Engineer: The target is the CRISPR type III-B/RAMP module-associated protein Cmr5, from Eubacteriales.

Target sequence: MLTSNDEKIRFIHEYFSKHIKNKEKFKYVEDIPFMIRNNGLFNTLMYLRDKGKEESIFVMFSNYYEIISQSDNLLIDIFNMHKELNRDYLIYTHEFYEFACQLKIYFRTI

Starting minibinder: MFYSENMLKDTKLNRAFNLAFLHYRKEVVKKTGDKDLLKLYKKAKKYFKKKDFKKSYEEAIKFMTKYVS

Co-folded model of the target and the binder:
């Protein structure tokens, strides 16, 4: 894990307070941990991107990725890690799985 | 490996993943105007319609590898 669960919760809370105005658009949040585990991080990110272009979970993931990696190119970076059999793909897969679990918990409380 | 056996199953969710990935690649083709990427996109789409998900993913990876190189 690159960040603690407390750090993840804090980011999610700040992001929702600033950027998310309609909770109902985001019912699919409940499914994200399952999707990462069963279909992999790259497929899940592609799906999230296709679900929304504004006020989207994909944009939240991309902003979080920029903080922890200093890159604004989430999809391409994850593809390159995967293509090159880079151990970082597994590290970021676990990282985003844990992030998605915290997001699911947060979503239930709001 | 870019895919697992679970990703090759004909499920509603896997179809949604494949469609999302096709939509993305169609956008890349439109943005770049690249005729080689268009050919790879069309080939992957054809395999997807035939439910040959393994070959569809293989063509999608060729597409992405060319695009990012």
């Amino acid at each position: 894990m690159l960040t603690s669960n407390d750090e993840k919760i804090r980011f999610i809370h700040e992001y929702f307070s600033k950027h998310i105005k309609n909770k109902e658009k985001f019912k699919y949040v409940e499914d994200i941990p399952f999707m990462i585990r069963n279909n992999g991080l790259f497929n899940t990110l592609m799906y999230l991107r296709d679900k929304g272009k504004e006020e989207s979970i994909f944009v939240m993931f991309s902003n979080y990725y920029e903080i922890i990696s200093q890159s604004d190119n989430l999809l391409i970076d994850i593809f390159n890690m995967h293509k090159e059999l880079n151990r970082d793909y597994l590290i970021y897969t676990h990282e985003f799985y844990e992030f998605a679990c915290q997001l699911k918990i947060y979503f239930r409380t709001i | 490996m870019f895919y697992s056996e679970n990703m090759l199953k004909d499920t509603k969710l896997n179809r949604a993943f494949n469609l999302a990935f096709l939509h993305y690649r169609k956008e890349v083709v439109k943005k770049t105007g690249d005729k080689d990427l268009l050919k790879l996109y069309k080939k992957a789409k054809k395999y997807f319609k035939k439910k040959d998900f393994k070959k569809s993913y293989e063509e999608a990876i060729k597409f992405m590898t060319k695009y990012v190189s």

All structures and binding outcomes here are computed, not measured.

The first candidate is S4Q/F17N. Binder loop residue S4 has no steady contact, while F17, in helix 1, lies against target M35, N39, N43 and Y47. What happens?

Analyst: It ranks far worse than the starting design, which remains our template, the best design so far. No reliable pose emerges. Small, polar asparagine probably cannot replace the buried ring, though the edits aren't separated.

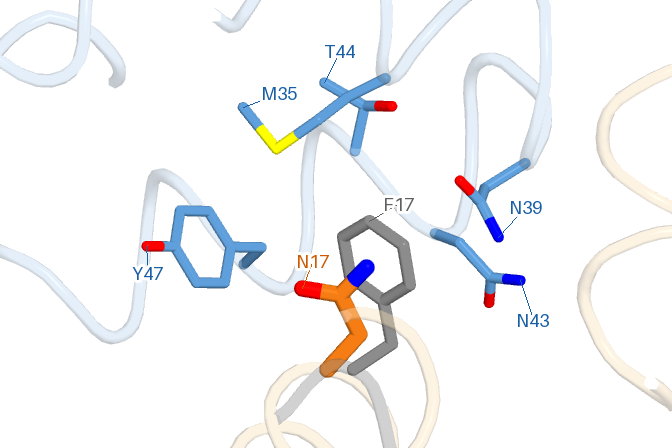
F17N overlaid on the template's pose, with the old side chain gray, the new orange, and target M35, N39, N43 and Y47 blue. Throughout, dashed lines are the polar contacts of just the one model drawn; the text goes by what most predictions agree on, which may be fewer bonds.

Engineer: And S4I/M64F? M64, in helix 3, touches target F79.

Analyst: It comes out far behind in the prediction, with no dependable pose. A rigid ring may crowd a space that flexible methionine fits, but S4I could also contribute.

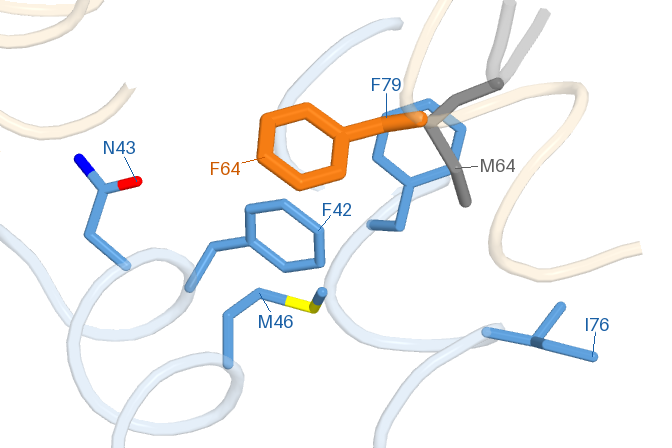
M64F near target F42, I76 and F79.

Engineer: What about F2T/Y57T? Loop residue F2 rests on target F79, H82 and K83, and Y57 in helix 3 grazes target N43.

Analyst: It ranks worse. T2 only brushes target H82, and T57 has no steady contact. Lost aromatic packing at position 2 is the likelier cause.

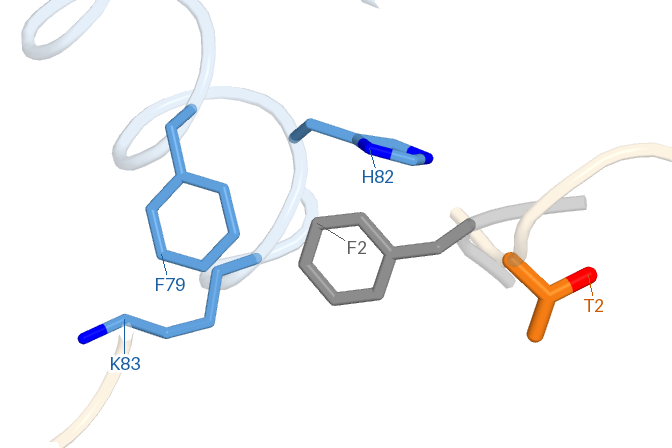
F2T beside target F79, H82 and K83.

Engineer: Next is N14M/A20H/E27R, in helix 1. N14 hydrogen-bonds to target N39, A20 meets target M46 and D50, and E27 forms salt bridges with target R49 and K53.

Analyst: By the model, it is far less likely to bind, and its placement is uncertain. Histidine may be too bulky, and arginine would face two positive charges.

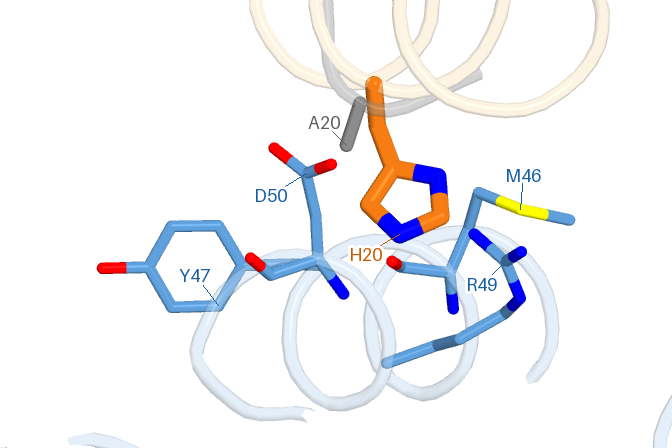
A20H overlaid on the template's pose, near target M46 and D50.

Engineer: How about H23R/E58D/T65F? H23 in helix 1 hydrogen-bonds to target D50. In helix 3, E58 has no steady contact and T65 touches target K83.

Analyst: It comes out ahead in the prediction and becomes the template. R23 forms a salt bridge with target D50, F65 covers target F79 and K83, and binder V68 also reaches that lysine. D58 stays uninvolved. The added nonpolar packing plausibly helps, though no edit is isolated.

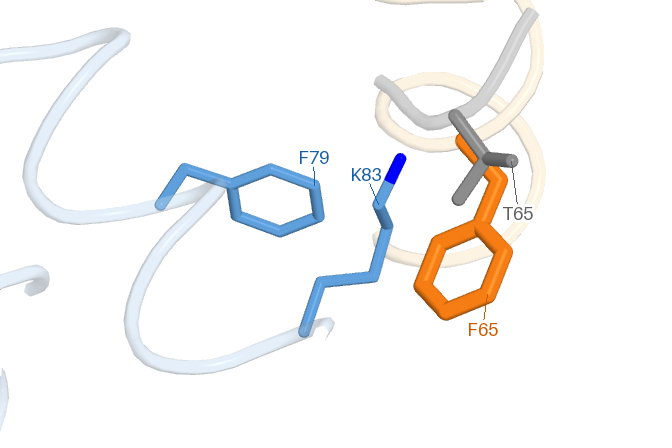
T65F beside target F79 and K83.

Engineer: Then F2Y/E27M? F2 lies on target F79, H82 and K83, and E27 now pairs with target R49.

Analyst: That is computed to be strongly unfavorable. Y2 hydrogen-bonds to the target's K83 backbone but leaves its F79, and M27 holds no steady contact. Losing either ring packing or the salt bridge could explain it.

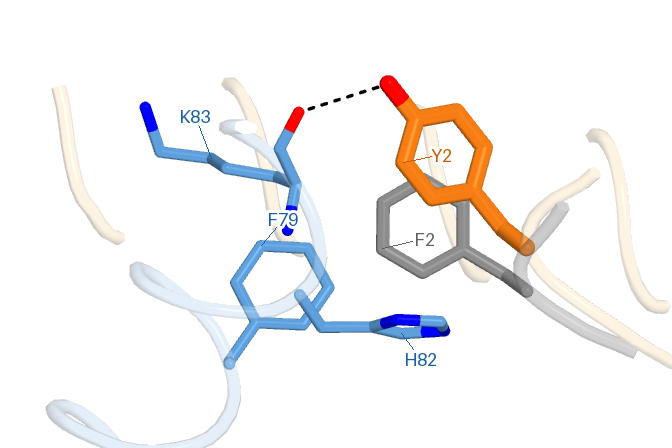
F2Y with target F79, H82 and K83.

Engineer: And N14Y/F21Q/I61V? N14 bonds to target N39, F21 in helix 1 sits against target F42 and M46, and I61 in helix 3 skims target F79.

Analyst: It ranks far worse, without a trustworthy pose. Polar glutamine probably suits that greasy patch poorly, though the other edits may share the blame.

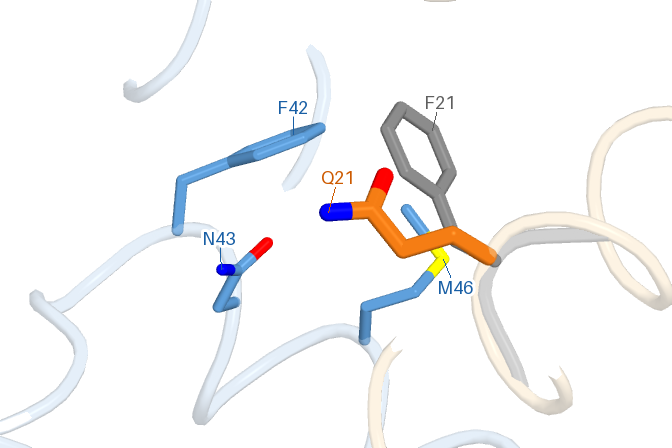
F21Q overlaid on the template's pose, near target F42, N43 and M46.

Engineer: What of N6Y/R25M? Loop residue N6 grazes target N38, and R25 in helix 1 has no steady contact.

Analyst: This ranks better and is the new template. Y6 spreads over target F34, N38 and N39, while M25 stays off the interface. The binder's N14 loses its hydrogen bond, but its loop gains contacts: S4 bonds to the target's N38 backbone, and both M7 and the F2 backbone engage target N43. Tyrosine may seat the whole loop, although R25M could contribute.

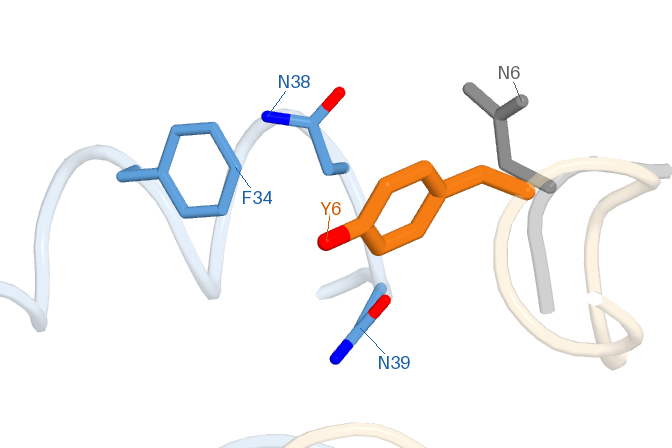
N6Y beside target F34, N38 and N39.

Engineer: Next, F21L/V68N. F21 contacts target F42 and M46, and V68 in helix 3 contacts target I76, F79 and K83.

Analyst: The prediction puts it far behind. Binder L21 and M64 lose target F42, and binder N68 and Y67 lose target I76. A smaller side chain and a polar one apparently loosen this hydrophobic cluster.

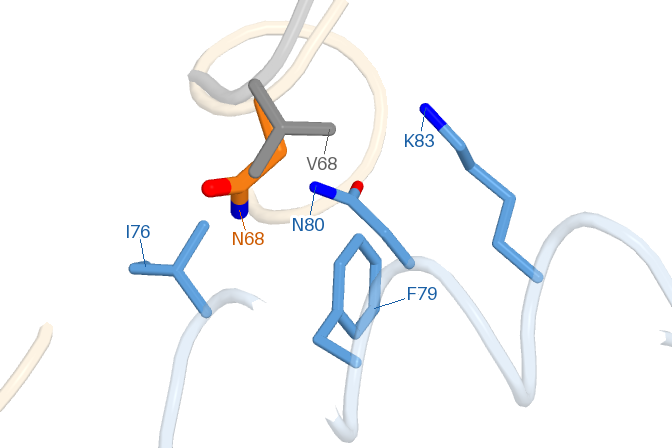
V68N near target I76, F79 and K83.

Engineer: And M7F/F17Y? M7 touches target N39 and N43, and F17 now spans target M35, N39, N43, T44 and Y47.

Analyst: The pair is computed to be unfavorable. Y17 gains a hydrogen bond to target N39, but binder Y6 loses that residue and F7 has no steady contact. The new bond seemingly cannot offset the disturbed loop.

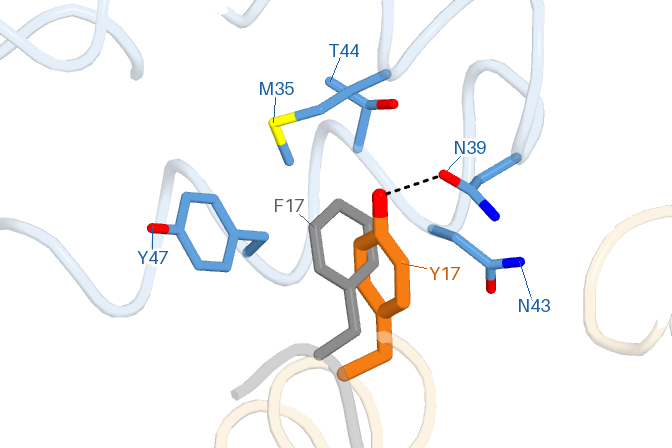
F17Y among target M35, N39, N43, T44 and Y47.

Engineer: How does M1Q/L13R fare? The M1 backbone bonds to target H82, and L13 in helix 1 lies against target M35 and Y47.

Analyst: It is less likely to bind, by the model. Q1 only skims target H82, R13 shifts to target F34, and the binder's F2 and S4 lose their hydrogen bonds. Arginine may displace binder Y6, which loses target F34.

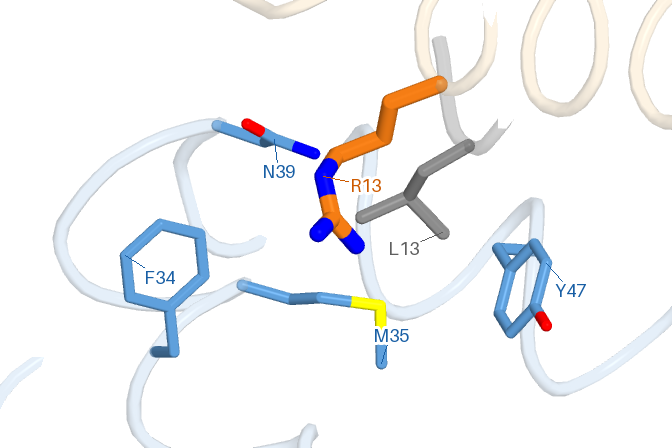
L13R near target F34, M35 and Y47.

Engineer: What about A20E/Y24F? A20 sits against target D50, and Y24 in helix 1 against target M46, R49 and L75.

Analyst: It ranks far worse and cannot be placed with confidence. Glutamate beside target D50 probably brings repulsion and crowding, though the missing tyrosine hydroxyl may matter too.

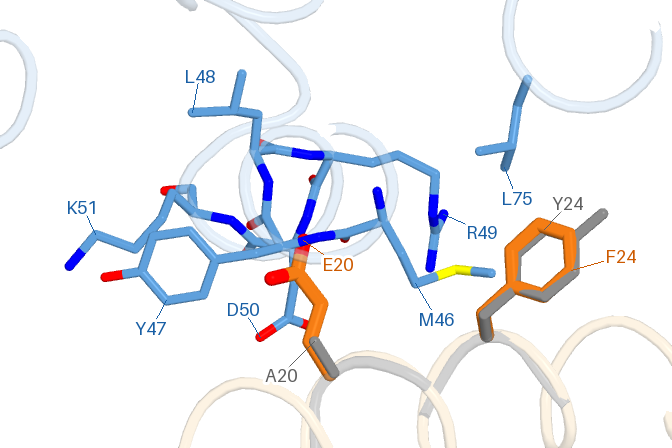
A20E/Y24F overlaid on the template's pose, near target M46, R49, D50 and L75.

Engineer: And R23Q/E27D? R23 pairs with target D50, and E27 with target R49 and K53.

Analyst: It comes out about level in the prediction, so the template stays. D27 keeps both salt bridges, while Q23 only brushes target D50. That suggests a shorter acid suffices at 27 and the bridge from 23 is dispensable.

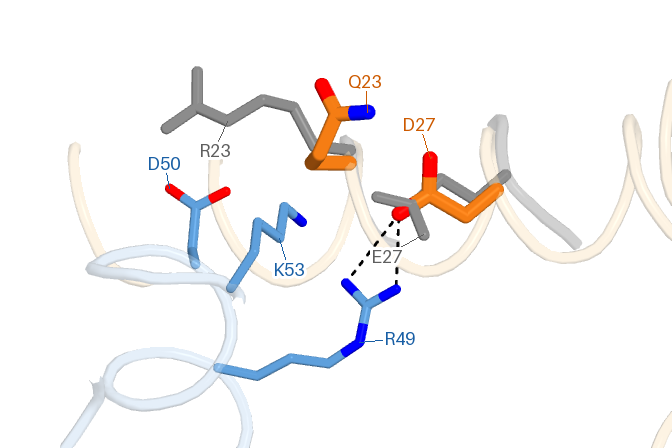
R23Q/E27D with target R49, D50 and K53.

Engineer: Then R23Q/F65Y? R23 bridges to target D50, and F65 rests on target F79 and K83.

Analyst: It ranks about the same and isn't carried forward. Q23 again makes little contact, and Y65 keeps both partners, so either ring seems to serve.

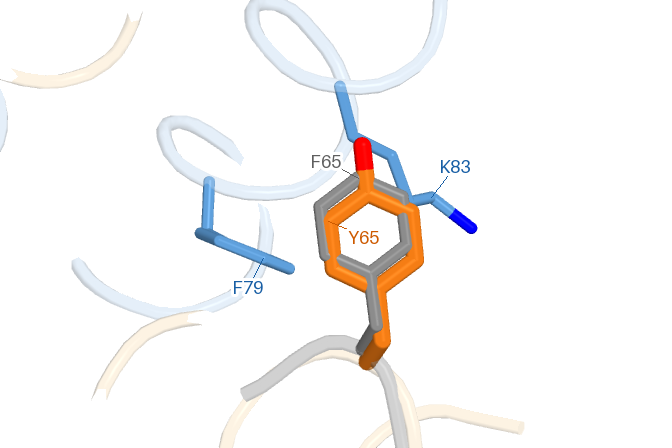
F65Y beside target F79 and K83.

Engineer: What about M7F/R23H/F65T? M7 meets target N39 and N43, R23 target D50, and F65 target F79 and K83.

Analyst: It comes out behind in the prediction. H23 hydrogen-bonds to target D50, but F7 disengages, T65 only grazes its partners, and three loop hydrogen bonds disappear. Lost packing at 7 and 65 is the likely cost.

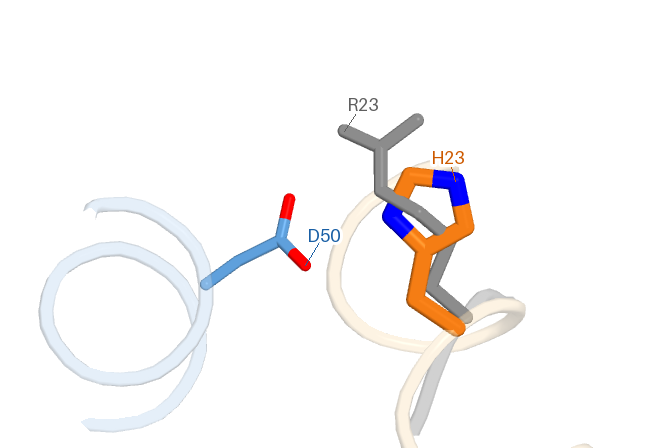
R23H beside target D50.

Engineer: Next is A16N/F17L. A16 in helix 1 touches target Y47, which F17 contacts along with target M35, N39, N43 and T44.

Analyst: It ranks worse. N16 hardly reaches target Y47, L17 keeps only target N39 and Y47, and binder M7 loses its packing. Leucine may underfill the site, while asparagine may fit less snugly than alanine.

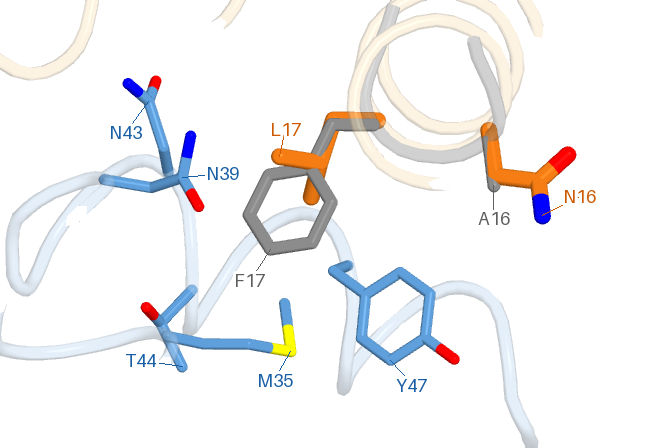
A16N/F17L near target M35, N39, N43 and Y47.

Engineer: And M1Q/F17I/F65T? M1 bonds to target H82, F17 occupies that same site, and F65 covers target F79 and K83.

Analyst: By the model, binding is less likely. I17 keeps its partners except target T44, while Q1 and T65 make only glancing contact. Losing two rings probably thins the packing.

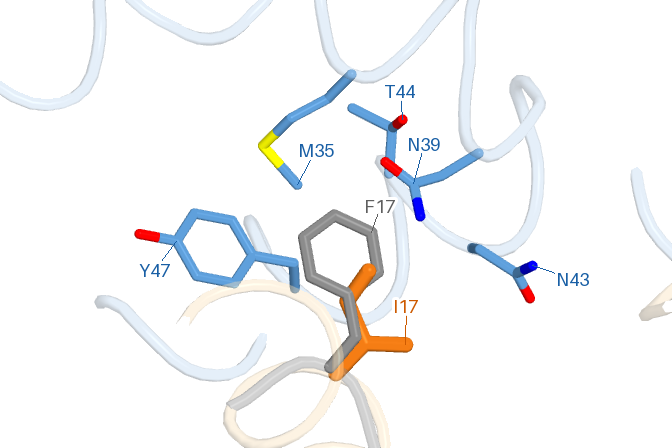
F17I among target M35, N39, N43, T44 and Y47.

Engineer: How about F2L/F17M? F2 bonds to target N43 and lies on target F79, H82 and K83, while F17 stretches from target M35 to Y47.

Analyst: This is computed to be unfavorable. L2 loses target N43 and K83, and M17 loses target M35 and T44. New hydrogen bonds form, but they apparently don't make up for the broad aromatic faces.

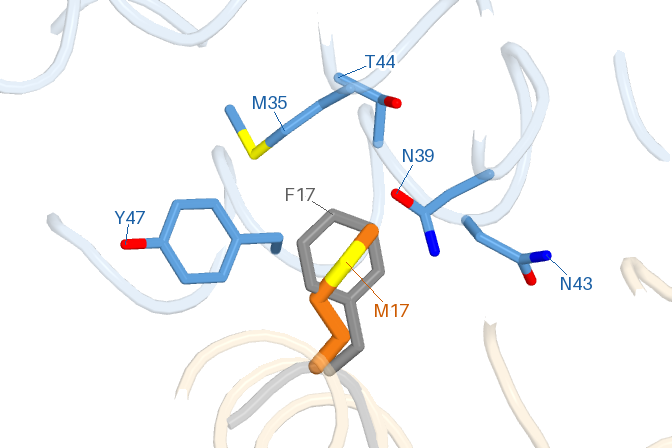
F17M with target M35, N39, N43, T44 and Y47.

Engineer: And L13F/F17S/Y24D? L13 and F17 share target M35 and Y47, and Y24 contacts target M46, R49 and L75.

Analyst: It ranks far worse, with no reliable pose. Swapping two rings for small polar groups likely removes much of helix 1's packing, and the effect of L13F can't be separated.

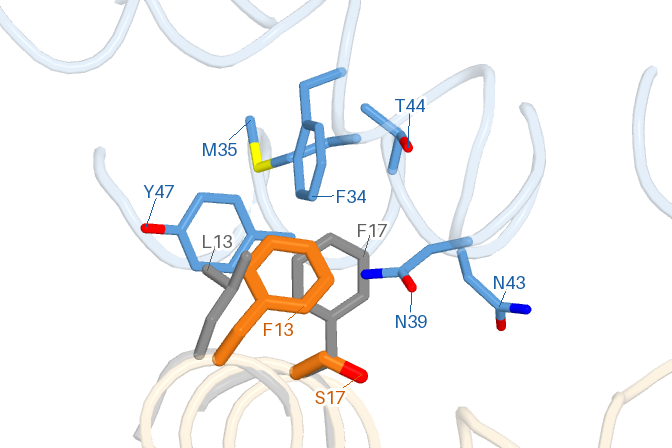
L13F/F17S overlaid on the template's pose, near target F34, M35, N39 and Y47.

Engineer: Which design is best overall?

Analyst: The template carrying N6Y/H23R/R25M/E58D/T65F. It ranks far better than the start, and its interface is predicted with confidence.

Final sequence: MFYSEYMLKDTKLNRAFNLAFLRYMKEVVKKTGDKDLLKLYKKAKKYFKKKDFKKSYDEAIKFMFKYVS

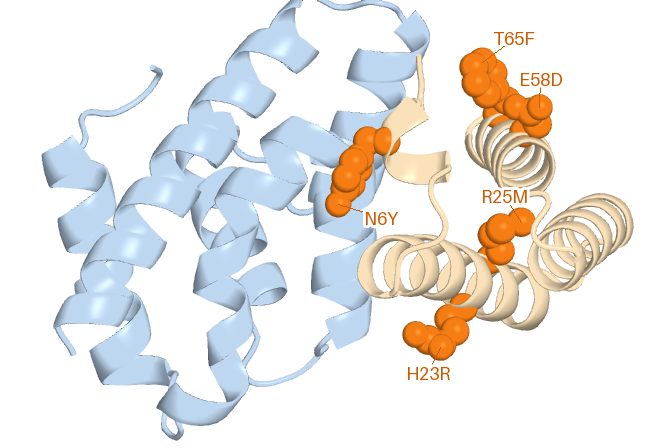
The final complex, with the target pale blue, the binder pale orange and side chains changed from the start as orange spheres.

Engineer: What does this target want from a binder?

Analyst: The predictions favor broad aromatic and nonpolar packing, though grouped edits make each position's role an inference. In binder helix 1, that means phenylalanine at 17 and 21, leucine at 13, tyrosine at 24, small residues at 16 and 20, and an acid at 27 facing target R49 and K53. Position 23 accepts arginine or glutamine.

In the binder's loop, they favor F2, Y6 and M7. In helix 3, they favor M64, a ring at 65 and nonpolar V68 around target F79.

They disfavor replacing the binder's phenylalanines at 2 and 17, putting polar residues at 21 or 68, adding bulk at 7, 20 or 64, and placing like charges opposite target R49, D50 or K53.